The target was a bacterial 4Fe-4S ferredoxin-type domain-containing protein.

Target sequence: MNATKVIAEENCSGCLLCALACSFFNQPDRVFNLSKSQIKVERIGGQNRFKISFKEDCIECGTCADYCHYGVLSYQALD

Starting minibinder, 86 residues: SELEILIRELREEYERIKNIKDPKKAANAALKTLRKYAPLLKKFLKKEPSNPPVGFLIMMHADLIAKYGGKEEGQKLNDILYEIAQ

Backbone model:
Amino acid sequence: MNATKVIAEENCSGCLLCALACSFFNQPDRVFNLSKSQIKVERIGGQNRFKISFKEDCIECGTCADYCHYGVLSYQALD
Amino acid sequence: SELEILIRELREEYERIKNIKDPKKAANAALKTLRKYAPLLKKFLKKEPSNPPVGFLIMMHADLIAKYGGKEEGQKLNDILYEIAQ
């Protein structure tokens, strides 16, 4: 069983590609809707810092990690 | 229709941009494209939130920006995506 882990939160650019991919590929109607994403990317401290969290309905599909180009997310086997 | 023209122009821009050899130039070109079309994208997504070709083309440009850009370009993409989703 695999899960998406936040392994380098400090590298996040805030680009939102992970959230877009989650909403677009995991909704039956392919909607552009950030509120439907199960991964949250929140700007903190008013700067280039972002906090990443997952909502309850995340299915651990790994799609968000596939689209992360900053090494923030990793899709890994659970130990 | 205006939507069909939008889709065609975004596809043409994507094809042009993906052939740019300099990564930073490619990322900034994709940012410029999304900025240019943001008001029109917002307009159509408000009317039809489920439009797979439009959604996919936004994702394709965003992927280029994130892949070839740095943190500065990623933050600019954040601003544009929130503008489009308004």
């Amino acid at each position: 069983m695999n899960a998406t882990k936040v392994i380098a939160e400090e590298n996040c650019s805030g680009c939102l590609l992970c959230a877009l991919a989650c909403s677009f590929f995991n909704q039956p109607d392919r909607v552009f809707n950030l509120s439907k994403s199960q991964i949250k990317v929140e700007r903190i401290g008013g700067q280039n810092r972002f906090k990443i969290s997952f909502k309850e309905d995340c299915i651990e599909c790994g799609t968000c990690a596939d689209y992360c180009h900053y090494g923030v997310l990793s899709y890994q086997a659970l130990d | 229709s205006e939507l069909e023209i939008l889709i065609r122009e975004l596809r043409e821009e994507y094809e042009r941009i993906k052939n740019i050899k300099d990564p930073k130039k490619a990322a900034n070109a994709a940012l410029k494209t999304l900025r240019k079309y943001a008001p029109l994208l917002k307009k159509f997504l408000k009317k039809e939130p489920s439009n797979p070709p439009v959604g996919f083309l936004i994702m394709m440009h965003a992927d280029l920006i994130a892949k070839y850009g740095g943190k500065e370009e990623g933050q600019k993409l954040n601003d544009i995506l929130y503008e489009i989703a308004q």

The site on the target combined a cysteine-bearing loop (Cys12 to Leu16), hydrophobic side chains such as Leu17, Leu20, Phe24, Phe25 and Phe32, and polar groups including Arg30, His69 and Tyr70. All structures and binding changes were computed from models of the interface, and none was measured.

## Design 1: A66V

Binder Ala66, in helix 3, lay against target Cys15 and His69, and its backbone hydrogen-bonded to Tyr70. Against the starting design, the A66V variant lost heavily on predicted affinity. Valine touched the same residues without the hydrogen bond, suggesting that its branched side chain disturbed a close fit.

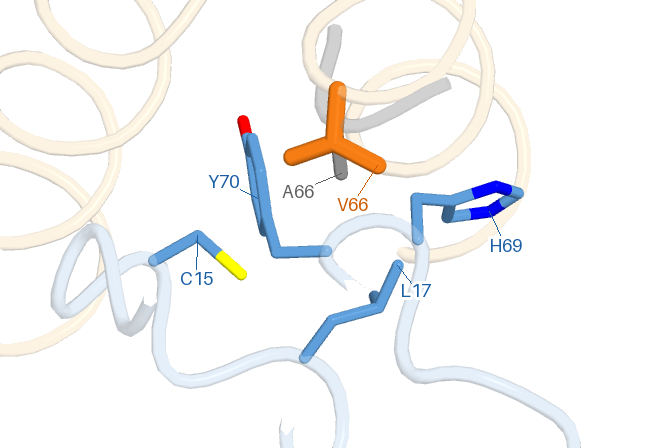
A66V, with the old side chain in gray, the new one in orange, and target Cys15, Leu17, His69 and Tyr70 in blue. Here and below, any dashes link polar atoms that lie close in one sampled model; the text counts only contacts that most of the models share.

## Design 2: M59I

Binder Met59, in helix 3, contacted target Leu20, Ala21, Phe25 and Tyr67. With M59I, computed affinity was about maintained. Isoleucine reached only target Phe24 and Phe25, while binder Ala85 settled against target Phe32. One set of hydrophobic contacts apparently compensated for another, and methionine stayed.

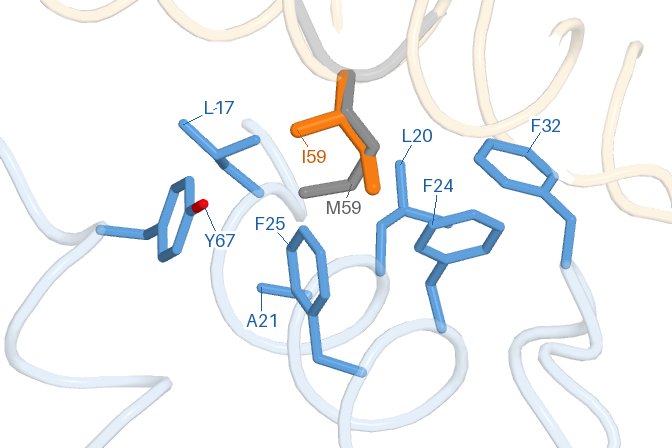
M59I among target Leu20, Ala21, Phe24, Phe25 and Tyr67.

## Design 3: A85V

Ala85, in the binder's C-terminal loop, only grazed target Phe32. In the A85V variant, modelled binding was about as strong as in the starting design. Valine rested on that ring, but binder Leu45 and Ile84 left it, which may have cancelled any benefit. The mutation was not kept.

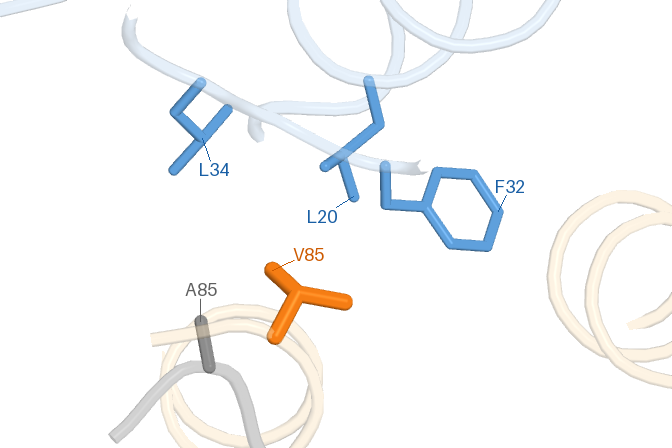
A85V beside target Leu20, Phe32 and Leu34.

## Design 4: N78V

Binder Asn78, in helix 4, touched target Gly14 and Leu16 and hydrogen-bonded to the Gly14 backbone. The N78V variant fell far behind the starting design on predicted affinity. Its position on the target could not be modelled reliably, so its contacts were unknown. Valine's side chain cannot hydrogen-bond, a plausible cause of the loss.

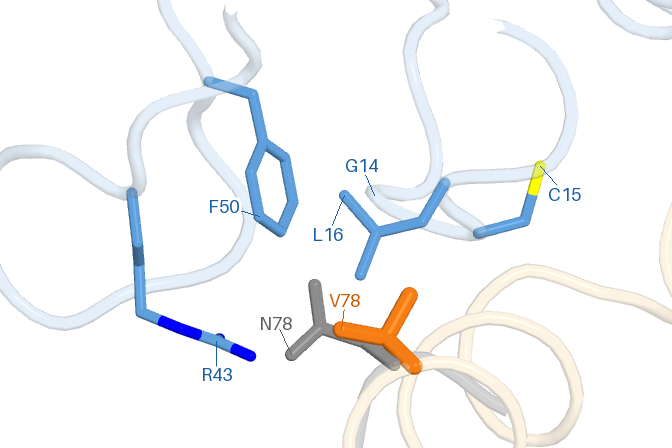
N78V laid onto the earlier design's pose, with target Gly14, Cys15, Leu16 and Arg43.

## Design 5: F56Y

Binder Phe56, in helix 3, met the rings of target Phe24 and Phe25. F56Y left computed affinity essentially unchanged and was not adopted. Tyrosine kept both partners, so the shared ring probably mattered more than the hydroxyl. New hydrogen bonds elsewhere, including one between the backbones of binder Ala85 and target Leu34, brought no net gain.

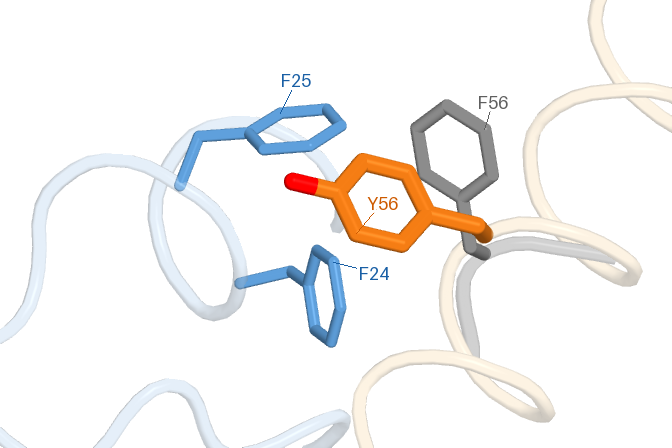
F56Y next to target Phe24 and Phe25.

## Design 6: L77H

Binder Leu77, in helix 4, rested against target Cys15. In the L77H variant, predicted binding was far weaker than in the starting design. Histidine hydrogen-bonded to the Cys15 backbone, but the packing there disappeared, as did that of binder Met59 against target Leu20. A polar bond seemed a poor substitute for nonpolar contact here.

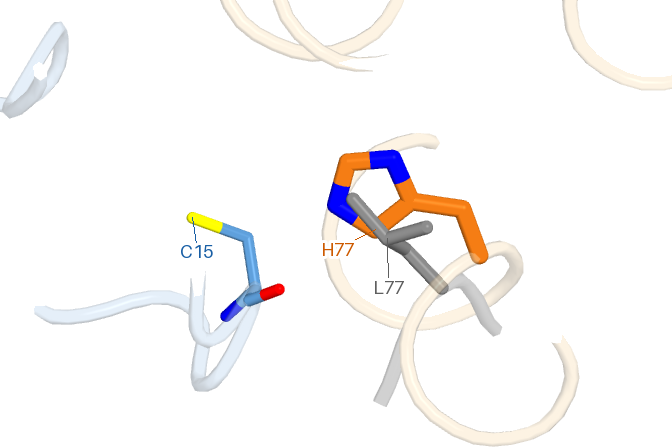
L77H beside target Cys15.

## Design 7: P52E

Pro52, in binder helix 3, contacted target Arg30. With P52E, computed affinity improved, and this variant became the best design so far.

Glutamate lay against target Phe24. Binder Pro49 and Met59 gained contact with target Val31 and Phe32, respectively, and binder Ala85 formed a backbone hydrogen bond with target Leu34, while binder Ser50 lost its bond to target Asp29. Removing the rigid proline may have let the preceding loop settle differently. A negative charge could also suit nearby Arg30, although this model showed no salt bridge.

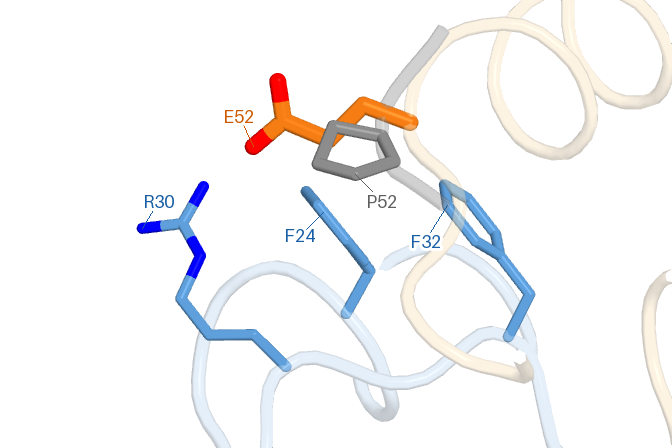
P52E with target Phe24, Arg30 and Phe32.

## Design 8: K71E

Binder Lys71, in helix 4, hydrogen-bonded to the backbone of target Glu10 and touched Asn11 and Ser13. Against the best design so far, the K71E variant lost on predicted affinity. Glutamate gave up these contacts and merely brushed target Asn48. It could not donate the hydrogen bond, and Glu10 may have repelled it.

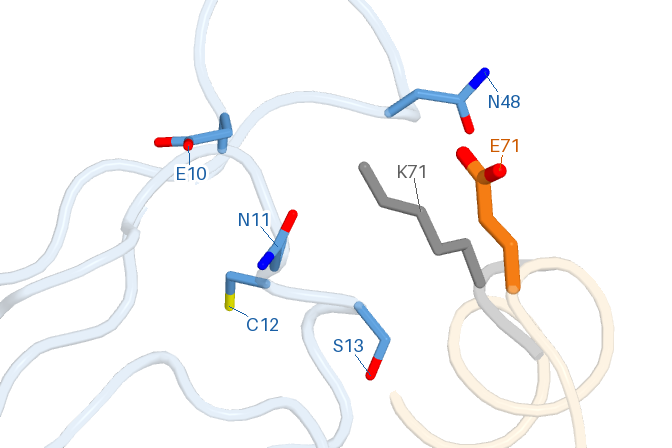
K71E with target Glu10, Asn11, Ser13 and Asn48.

## Design 9: A62S

Binder Ala62, in helix 3, sat against target Leu17. With A62S, computed affinity worsened. Serine made only marginal contact with the leucine. Because the size changed little, the likely cost was placing a hydroxyl beside a hydrocarbon that offered it no hydrogen bond.

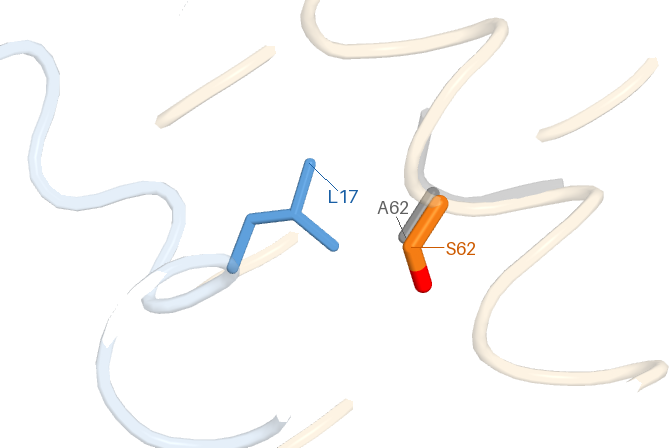
A62S next to target Leu17.

## Design 10: G69L

Gly69, at the end of binder helix 3, lightly touched target Tyr70. In the G69L variant, modelled binding was much weaker than in the best design so far. Leucine found no consistent partner, and binder Gln75 lost its contacts with target Ser13, Asn48 and Phe50. Glycine may have allowed a turn that positioned helix 4.

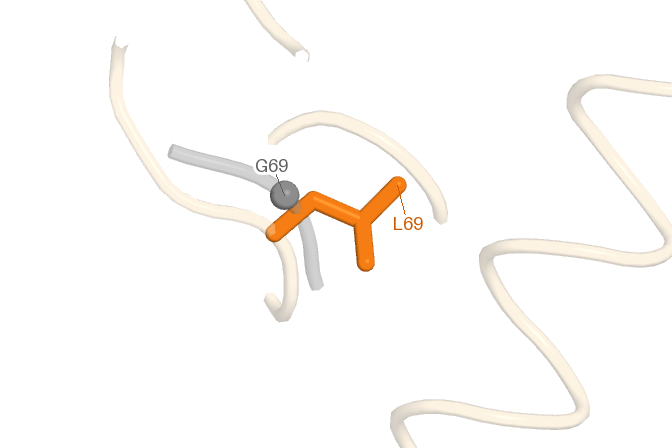
G69L, with no target residue near enough to be drawn.

## Design 11: D63S

Binder Asp63, in helix 3, hydrogen-bonded to target His69. The D63S variant roughly tied with the best design so far on predicted affinity. Serine only skimmed target Leu17, Tyr67 and His69, while binder Met59 gained contact with target Phe25. The hydrogen bond appeared dispensable or readily offset, though aspartate was retained.

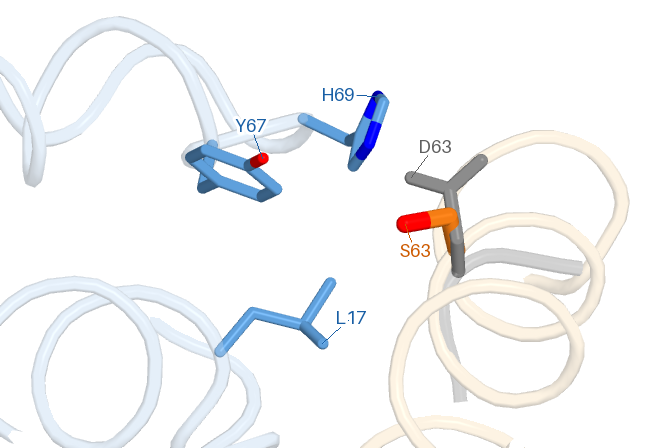
D63S with target Leu17, Tyr67 and His69.

## Design 12: L81M

Binder Leu81, in helix 4, nestled against target Leu16 and Leu20. With L81M, computed affinity improved, and the mutation joined P52E in the best design so far.

Methionine kept both leucine contacts and also reached target Phe32. Its longer, unbranched side chain probably fitted this hydrophobic patch more fully. Other shifts may have played a part: binder Met59 and Lys71 gained contact with target Phe25 and Tyr70, respectively, although binder Ala66 and Gln75 each lost some contact.

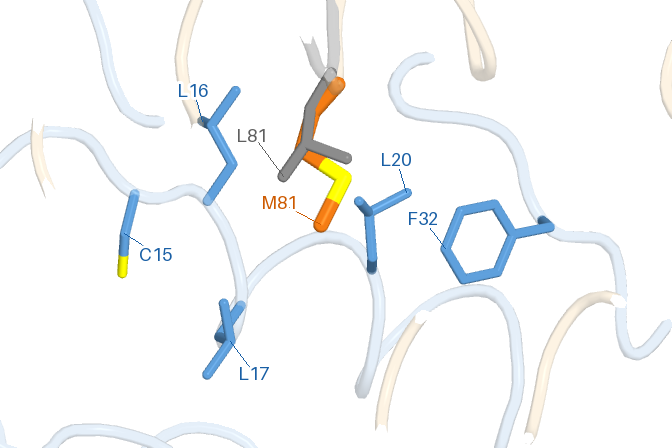
L81M among target Leu16, Leu17, Leu20 and Phe32.

## Design 13: A85I

Binder Ala85 now contacted target Leu20 and Phe32 and shared a backbone hydrogen bond with Leu34. In the A85I variant, predicted binding was far weaker than in the best design so far. Isoleucine touched target Phe32 and Leu34, but the hydrogen bond vanished, along with those from binder Pro49 to target Phe32 and binder Ala66 to target Tyr70. Valine had been tolerated when this position sat loosely; the closer fit apparently left no room for the larger isoleucine.

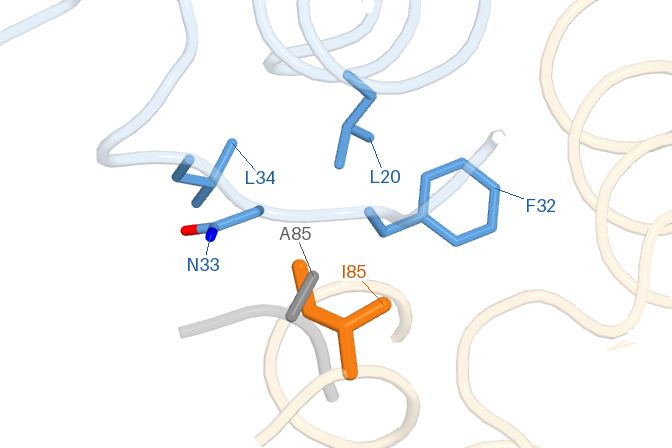
A85I beside target Leu20, Phe32, Asn33 and Leu34.

## Design 14: N78K

At this stage, binder Asn78 hydrogen-bonded to target Arg43 as well as the Gly14 backbone. Against the best design so far, the N78K variant lost heavily on predicted affinity. Lysine lay along target Gly14, Cys15 and Leu16 but formed neither bond. Together with N78V, this suggested a need for asparagine's compact amide, which can both donate and accept hydrogen bonds.

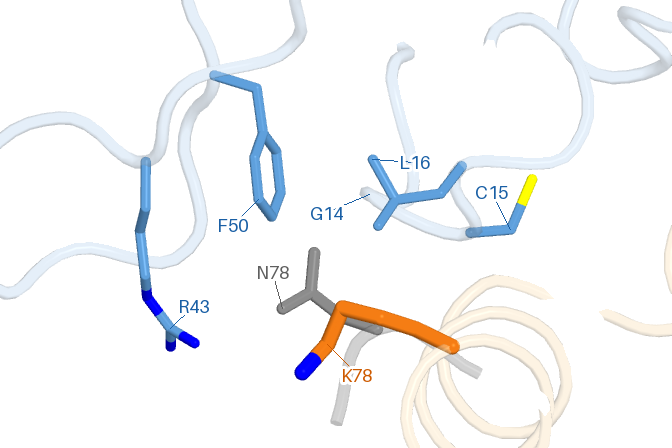
N78K with target Gly14, Cys15, Leu16 and Arg43.

## Design 15: A85L

Binder Ala85, lying against target Leu20 and Phe32 and bonded to the Leu34 backbone, was next replaced with leucine. Computed affinity worsened sharply. The new residue contacted only Phe32, and the backbone hydrogen bonds at binder positions 49 and 85 were again lost. Since leucine and isoleucine branch differently, their shared bulk was the likelier problem.

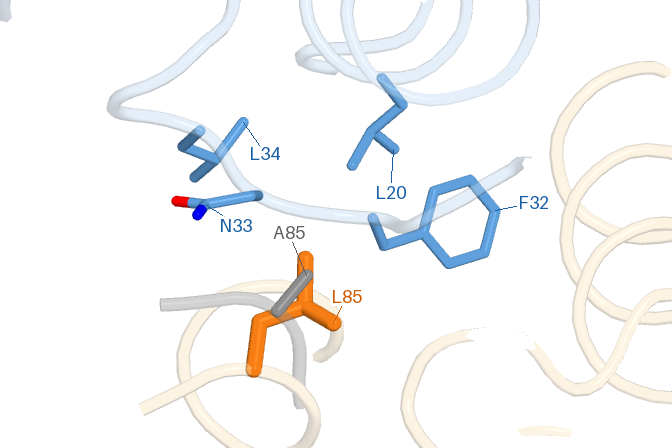
A85L with target Leu20, Phe32, Asn33 and Leu34.

## Design 16: G70Q

Gly70, in the loop between binder helices 3 and 4, hydrogen-bonded through its backbone to target Tyr70. In the G70Q variant, modelled binding was much weaker than in the best design so far. Glutamine preserved that bond, but binder Ala66 lost its own to the same tyrosine. The turn may have needed backbone angles that glycine adopts most easily.

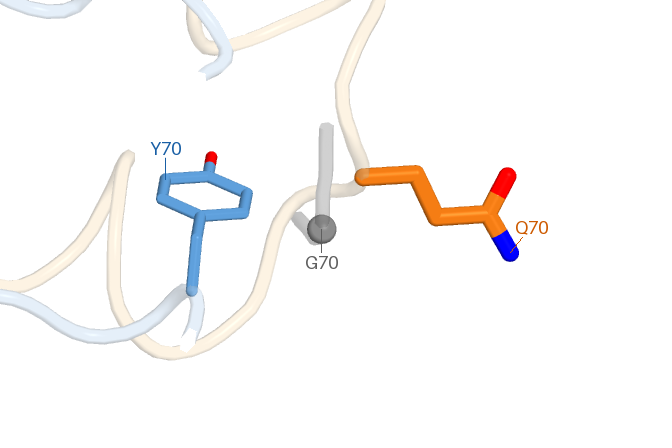
G70Q next to target Tyr70.

## Design 17: K67H

Binder Lys67, in helix 3, leaned against target His69. The K67H variant was about level with the best design so far on predicted affinity and was not carried forward. Histidine kept the contact and added a hydrogen bond to His69, which perhaps only replaced bonds to water.

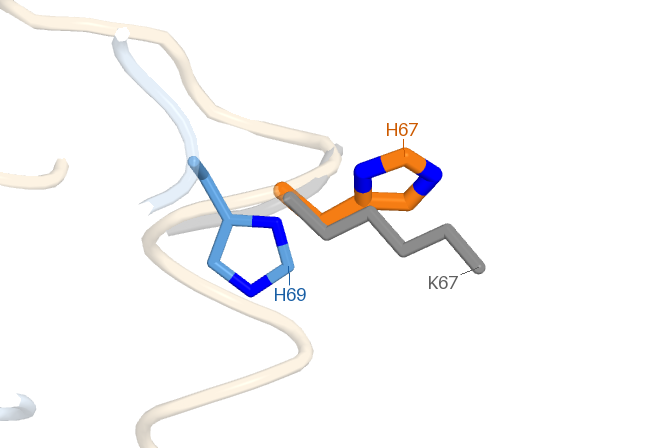
K67H beside target His69.

## Design 18: L77I

Binder Leu77 still rested against target Cys15. With L77I, computed affinity was about maintained, and leucine stayed. Isoleucine touched target Cys15 and Leu17, while binder Lys71 lost contact with target Asn11 and Tyr70. Set beside L77H, this suggested that hydrophobic character mattered more here than exact shape.

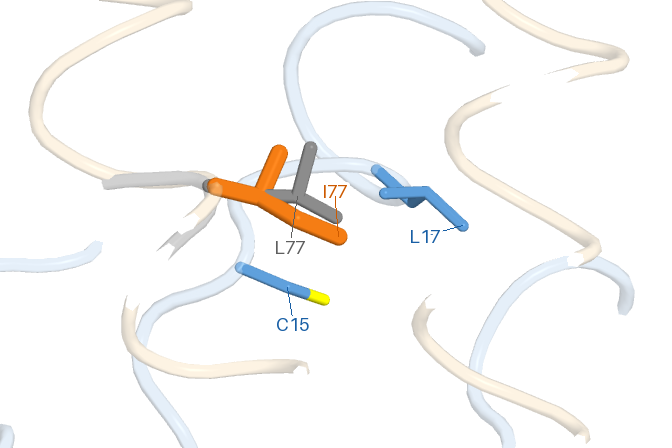
L77I with target Cys15 and Leu17.

## Design 19: S50V

Ser50, in the loop before binder helix 3, made only glancing contact with target Phe24, Asp29, Arg30 and Val31. In the S50V variant, predicted binding was far weaker than in the best design so far. Valine pressed against target Val31 and Phe32, but binder Pro49 lost its Val31 contact and its backbone hydrogen bond with Phe32. The new packing probably displaced the loop.

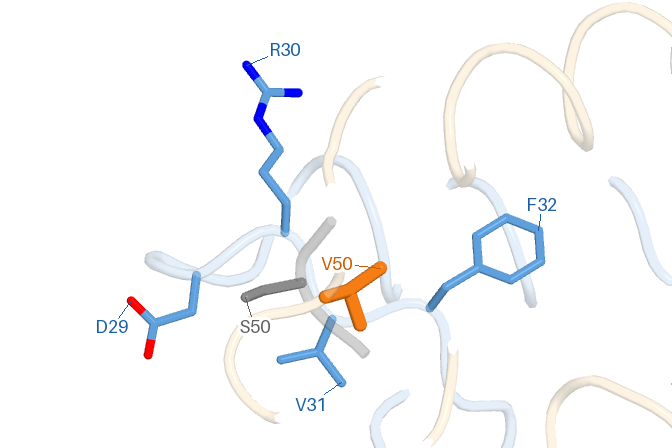
S50V with target Asp29, Arg30, Val31 and Phe32.

## The resulting interface

The best design overall carried P52E and L81M and was predicted to bind far better than the starting design.

Final sequence: SELEILIRELREEYERIKNIKDPKKAANAALKTLRKYAPLLKKFLKKEPSNEPVGFLIMMHADLIAKYGGKEEGQKLNDIMYEIAQ

Its interface was modelled with confidence and included a salt bridge between binder Glu52 and target Arg30.

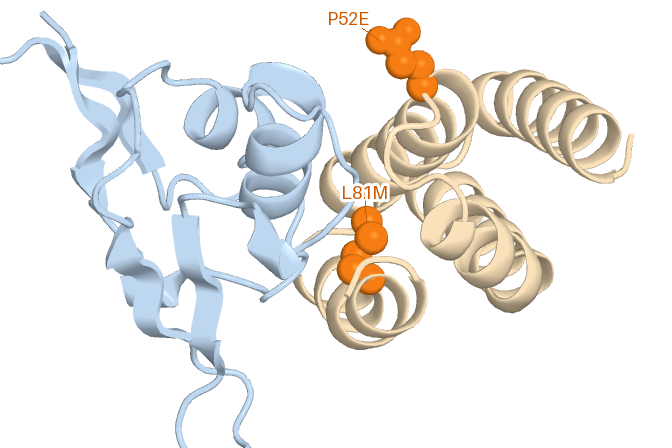
The final complex, with the target in pale blue, the binder in pale orange, and the side chains changed by P52E and L81M as orange spheres.

The predictions favored hydrophobic coverage of the target's nonpolar surface. Methionine at binder position 81 spanned target Leu16, Leu20 and Phe32, while an aromatic ring at binder position 56 and methionine or isoleucine at 59 suited the patch around target Phe25. Leucine or isoleucine at binder position 77 suited target Cys15, and alanine at 62 suited target Leu17.

Among the binder's polar residues, the predictions favored Asn78 facing target Gly14 and Arg43, Lys71 facing the target Glu10 backbone, and glutamate over proline at position 52. Binder positions 63 and 67 tolerated the polar replacements tried.

Where the binder's backbone turned or approached the target closely, the models preferred small residues: Ser50, Ala66, Gly69, Gly70 and Ala85. The changes they disfavored were bulk at those positions, polar side chains at 62 or 77, charge reversal at 71 and loss of the amide at 78. Large predicted losses repeatedly accompanied broken hydrogen bonds from the binder's backbone to target Phe32, Leu34 or Tyr70, so added packing appeared worthwhile only when it left those bonds intact.